Side-chain preferences of an antibody Fv modelled against a HicA family toxin

The target is a HicA family toxin from a type II toxin-antitoxin system of Hymenobacter, and the sequence used may be one domain of the protein. The site comprises helical surface near the N-terminus, a central loop, and a late helix with the loop that follows it.

Target sequence: MSQRQKFLAQLLAARNASTLSFLTLCSLLRAMGFAERVRGSHHIYTKEGVEEIINLQPAPGGTVKPYQAKQVREILIRYQLTDHGQDDPES

Starting Fv: VH: EVQLVESGGGLVQPGGSLRLSCAASGFILFLNNIHWVRQAPGKGLEWVASIWPVISRISYADSVKGRFTISADTSKNTAYLQMNSLRAEDTAVYYCARGDILGFRYWGQGTLVTVSS VL: DIQMTQSPSSLSASVGDRVTITCRASQSIGSSLAWYQQKPGKAPKLLIYSASYLQSGVPSRFSGSRSGTDFTLTISSLQPEDFATYYCQQLYSSRPTFGQGTKVEIK

Residues of the Fv are marked HC (heavy chain) or LC (light chain), and unmarked residues belong to the target. Numbering is sequential along each chain and follows no antibody scheme. All structures and all changes in binding are computed, and none has been checked by experiment. Each variant is made from, and compared with, the best design so far, called the reference.

The first variant combines HC Ile28 to Val in CDR-H1 with HC Asp100 to Asn in CDR-H3, whose original side chains lie against Met1 and Gln80 respectively. Predicted binding is improved, and the variant becomes the reference. Both new residues keep the same partners, while HC Gly26 loses a backbone hydrogen bond to Asp88 and HC Leu102 leaves Leu81. The contacts do not explain the gain. Removing a negative charge near the target's acidic tail may help, but neither edit is tested alone.

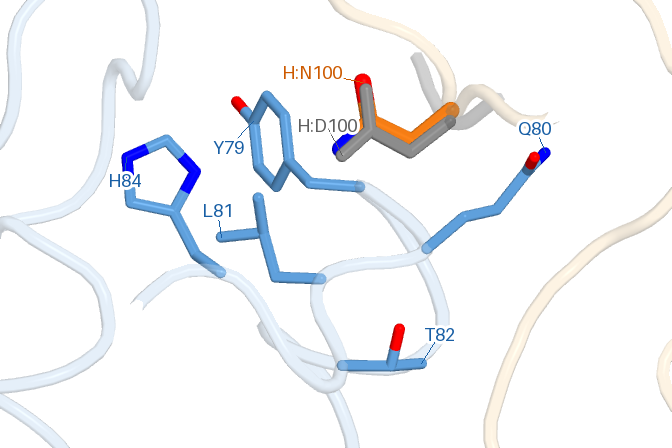
HC Asp100 to Asn beside Tyr79, Gln80 and Thr82, with the old side chain gray, the new one orange and target residues blue. Dashes in these pictures mark polar contacts in a single prediction; only those that persist from model to model count as bonds in the text.

HC Phe27 to Arg alters a CDR-H1 residue with no stable target contact, and the accompanying LC Tyr53 to Met replaces a CDR-L2 ring resting on Glu48 and Gly49. The modelled interaction gets much weaker. The arginine only grazes Gly85, Gln86 and Asp88, and the methionine retains Glu48 but not Gly49. The phenylalanine may have supported its own loop, although the two effects cannot be separated.

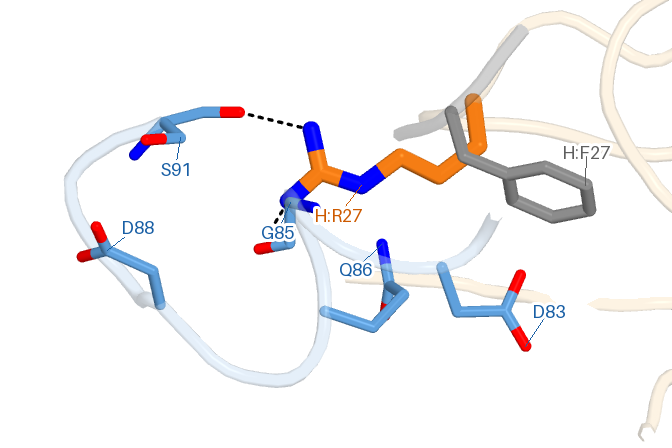
HC Phe27 to Arg near Gly85, Gln86 and Asp88.

HC Leu31 to Phe enlarges a CDR-H1 residue that sits against Met1, Gln5 and Ala9 and hydrogen-bonds through its backbone to Thr82. This variant is expected to be a weaker binder. The ring keeps those contacts and reaches Leu8, but HC Val28 leaves Met1 and HC Trp52 leaves Leu12. The extra bulk probably displaces neighbouring residues from the helix.

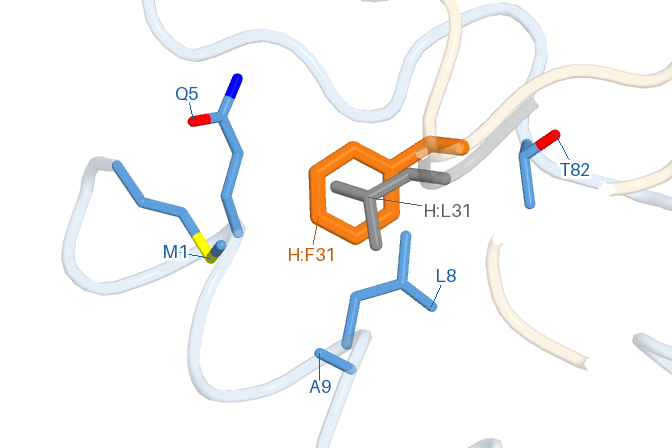
HC Leu31 to Phe among Met1, Gln5, Leu8 and Ala9.

LC Gly30 to Ser adds a side chain at a CDR-L1 position with no lasting contact. Predicted binding is essentially unchanged, and the edit is not kept. The serine forms a hydrogen bond to Glu51, but at the rim of the interface such a bond may be worth little more than the bonds to water it replaces.

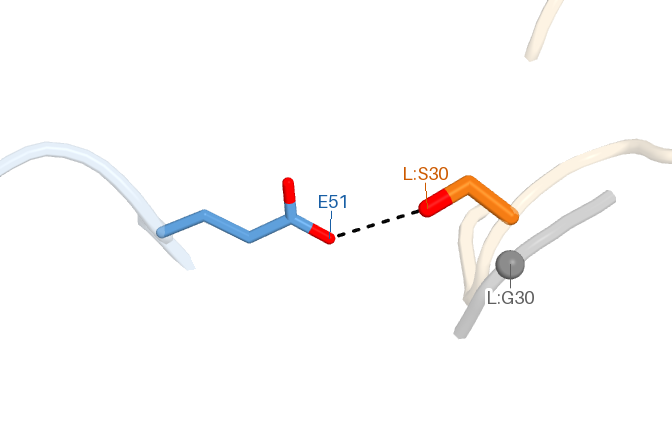
LC Gly30 to Ser beside Glu51.

HC Asn33 to Asp puts a charge on a CDR-H1 side chain that lies against Gln80. Predicted binding is reduced. The aspartate hydrogen-bonds to Gln80, and HC Asn100 trades its packing there for a backbone hydrogen bond, while HC Trp52 loses Leu12. The new bonds probably do not repay the cost of partly burying a carboxylate.

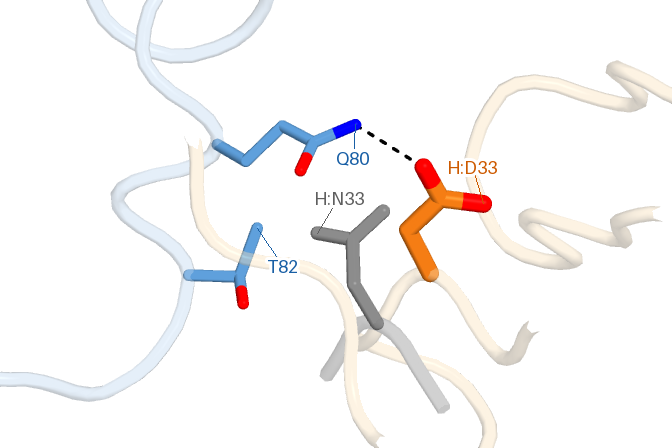
HC Asn33 to Asp with Gln80 and Thr82.

Its neighbour is changed by HC Asn32 to Leu, which replaces an amide that both touches Thr82 and hydrogen-bonds to it. The modelled interaction gets weaker. Leucine still touches Thr82 but cannot make the bond, which is the likely cost, even though HC Asn100 gains one to the Gln80 backbone.

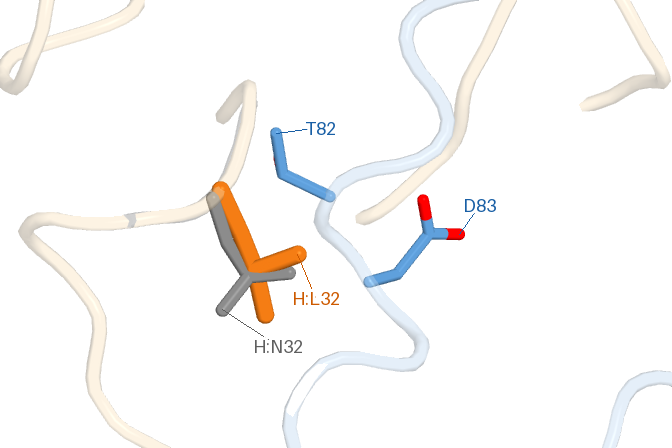
HC Asn32 to Leu with Thr82 and Asp83.

Another variant alters CDR-H3 through HC Arg98 to His, HC Asn100 to Ser and HC Arg105 to Tyr. In the reference these residues respectively form a salt bridge with Asp87, rest on Gln80 and brush Asp87. A weaker binder is expected. The histidine lies against His84, the serine stays on Gln80, and the tyrosine finds no steady partner. HC Trp52 and HC Val54 also lose Leu12 and Ala9. Removing positive charge beside an acidic loop is a plausible cause, though no edit is isolated.

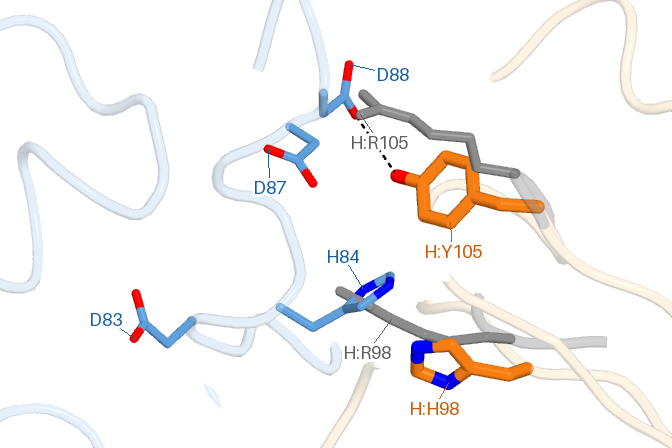
HC Arg98 to His and HC Arg105 to Tyr near Asp83, His84, Asp87 and Asp88.

HC Asn32 to Met is paired with LC Tyr53 to Trp, replacing the hydrogen-bond partner of Thr82 and the ring over Glu48 and Gly49. Predicted binding is reduced. Methionine touches Thr82 and Asp83 without the bond, and tryptophan contacts only Glu48. A new salt bridge from HC Arg98 to Asp83 does not compensate. The result fits a preference for a polar group at HC position 32, as with leucine, but the tryptophan may contribute.

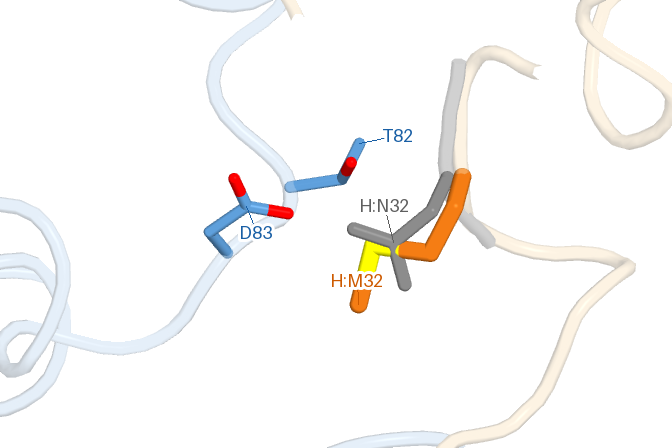
HC Asn32 to Met against Thr82 and Asp83.

HC Ile55 to Asn, HC Tyr106 to Trp and LC Ser50 to His are made together. The isoleucine, in CDR-H2, covers Leu12 and Ile77, the CDR-H3 tyrosine has no stable contact, and the CDR-L2 serine just reaches Gly49. This variant is expected to be a far weaker binder. It cannot be placed reliably on the target, so its contacts are unknown. An amide on a hydrophobic patch is one possible cause, and crowding by the larger rings is another.

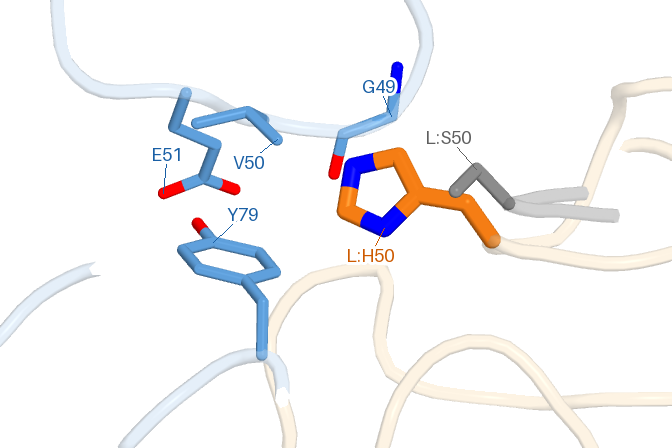
LC Ser50 to His near Gly49, Val50, Glu51 and Tyr79.

A further variant carries HC Val28 to Thr, HC Trp52 to Phe and HC Val54 to Ile. HC Val28 touches Met1, while in CDR-H2 the tryptophan spans Leu12, Ile77 and Gln80 and HC Val54 meets Ala9 and Leu12. Predicted binding is greatly reduced. The threonine hydrogen-bonds to Gln5 and the isoleucine keeps the valine's partners, but the phenylalanine touches only Thr82, and HC Ile55 loses Leu12. Thinner cover of the hydrophobic patch is the likeliest explanation, although the tryptophan edit is not tested alone.

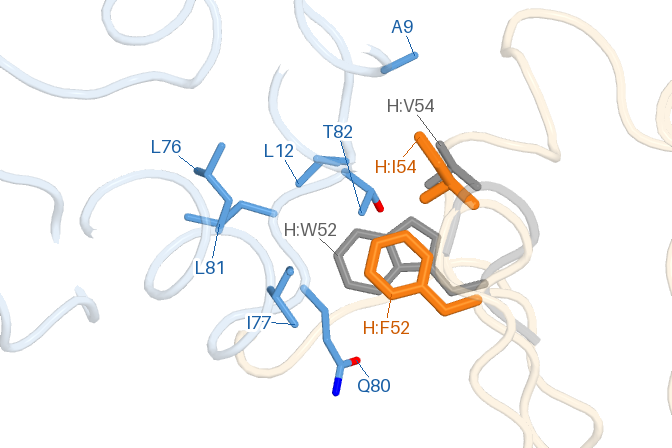
HC Trp52 to Phe and HC Val54 to Ile with Ala9, Leu12, Ile77, Gln80 and Thr82.

HC Leu31 to Tyr returns to the residue lying on Met1, Gln5 and Ala9. The modelled interaction gets much weaker. Tyrosine keeps Met1 and Gln5 and hydrogen-bonds to the Gln5 backbone, but loses Ala9 and the backbone bond to Thr82. HC Val28 again leaves Met1. As with phenylalanine, the ring appears too large, and the hydroxyl may worsen the fit.

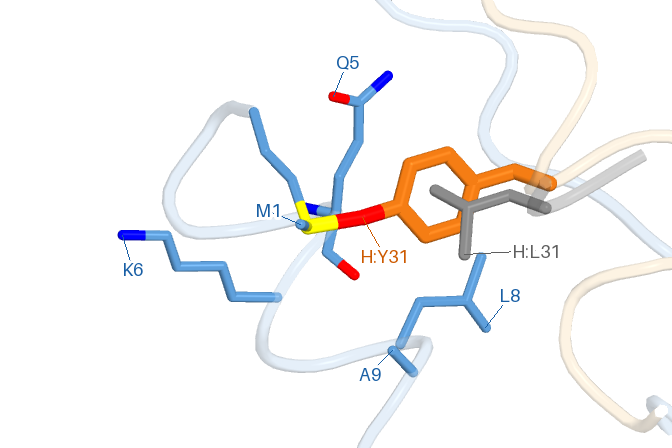
HC Leu31 to Tyr with Met1, Gln5, Leu8 and Ala9.

HC Leu31 to Val shortens the same residue, while HC Val54 to Asn replaces the side chain on Ala9 and Leu12. Predicted binding is sharply reduced, and no dependable arrangement of the complex emerges. Both edits take hydrophobic surface away from the N-terminal helix, which may leave it poorly held, but their shares are unknown.

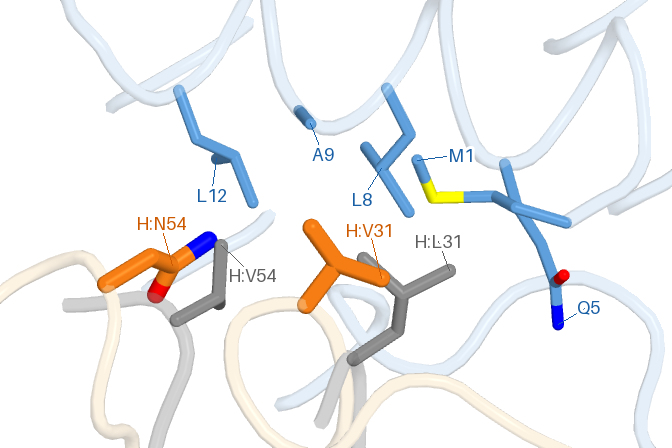
HC Leu31 to Val and HC Val54 to Asn along Met1, Gln5, Ala9 and Leu12.

LC Tyr49 to Arg changes a framework residue that rests on Glu48 and hydrogen-bonds to it. The modelled interaction stays about the same, so the reference stands. Arginine forms a salt bridge with Glu48, and HC Arg98 gains one with Asp83. Charge pairing in a probably exposed location seems only to offset the lost ring and hydrogen bond.

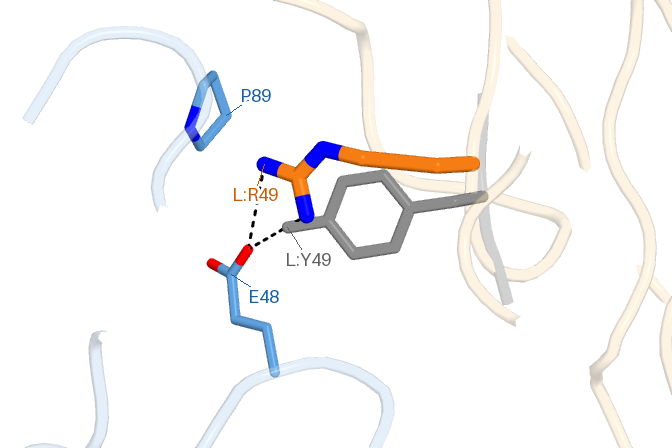
LC Tyr49 to Arg with Glu48 and Pro89.

HC Asn33 to Ser, HC Ile101 to Asn and LC Tyr53 to Phe are then combined. The asparagine lies on Gln80, the CDR-H3 isoleucine touches Tyr79 and shares a backbone hydrogen bond with it, and the tyrosine covers Glu48 and Gly49. This variant is expected to be a stronger binder and becomes the reference. The serine hydrogen-bonds to Gln80, as aspartate did, but without a charge. HC Asn101 keeps the Tyr79 contacts and adds hydrogen bonds to Gln80 and the Arg78 backbone, while HC Leu102 now reaches Tyr79. Phenylalanine preserves both of the tyrosine's contacts, suggesting that the hydroxyl is dispensable. The gain cannot be assigned to one edit.

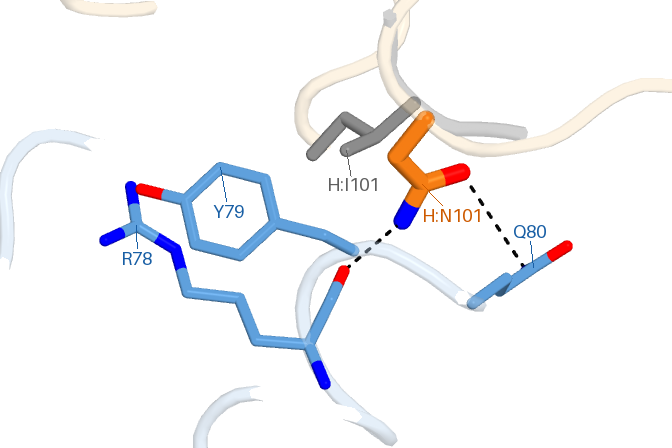
HC Ile101 to Asn beside Arg78, Tyr79 and Gln80.

HC Asn101 to Val replaces the amide that now touches Tyr79 and Gln80 and bonds to Gln80 and Arg78. Predicted binding is improved, and the edit is kept. Valine retains only the packing and backbone bond with Tyr79, while HC Val2 gains contact with Asp87. The amide's bonds were therefore unnecessary, perhaps because they scarcely repaid its removal from water. A small branched side chain may also steady the backbone pairing.

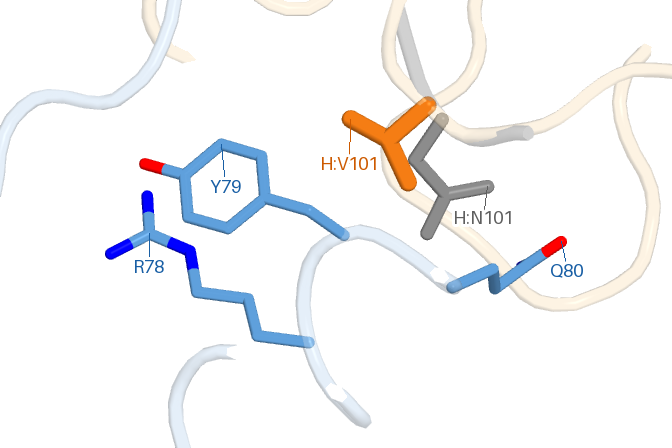
HC Asn101 to Val beside Arg78, Tyr79 and Gln80.

This variant is the best overall, with a confidently modelled interface and predicted binding far stronger than at the start. It carries HC Ile28 to Val, HC Asn33 to Ser, HC Asp100 to Asn, HC Ile101 to Val and LC Tyr53 to Phe.

Final Fv: VH: EVQLVESGGGLVQPGGSLRLSCAASGFVLFLNSIHWVRQAPGKGLEWVASIWPVISRISYADSVKGRFTISADTSKNTAYLQMNSLRAEDTAVYYCARGNVLGFRYWGQGTLVTVSS VL: DIQMTQSPSSLSASVGDRVTITCRASQSIGSSLAWYQQKPGKAPKLLIYSASFLQSGVPSRFSGSRSGTDFTLTISSLQPEDFATYYCQQLYSSRPTFGQGTKVEIK

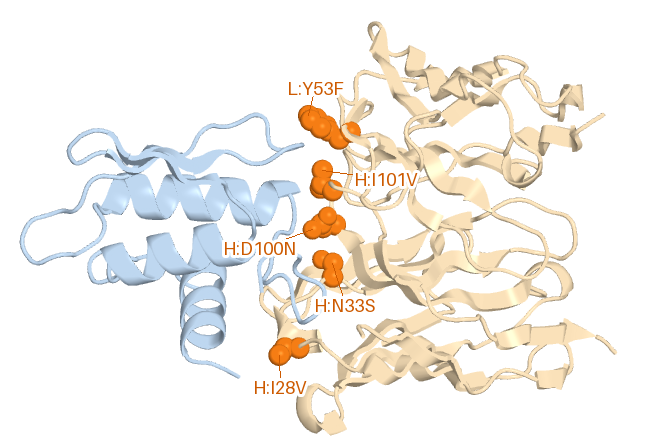
The whole final complex, with the target pale blue, the Fv pale orange and side chains that differ from the start as orange spheres.

The predictions favor a close hydrophobic fit over Met1, Ala9, Leu12 and Ile77, supplied by HC Leu31, HC Trp52, HC Val54 and HC Ile55. Around Gln80 and Thr82 they favor neutral polar residues, namely HC Ser33, HC Asn100 and HC Asn32, although the last shows only packing in the final model. Tyr79 takes backbone pairing and a small hydrophobic side chain from HC Val101, with HC Leu102 alongside. Glu48 and Gly49 suit LC Phe53, with either tyrosine or arginine at LC position 49.

The predictions argue against aromatic rings at HC position 31, hydrophobic replacements at 32 and a negative charge at 33. Less certainly, since these edits came in combinations, they disfavor polar or smaller residues on the CDR-H2 patch and the loss of HC Phe27 or the CDR-H3 arginines. An added hydrogen bond or salt bridge is not in itself a sign of stronger predicted binding, particularly when packing on the N-terminal helix is lost.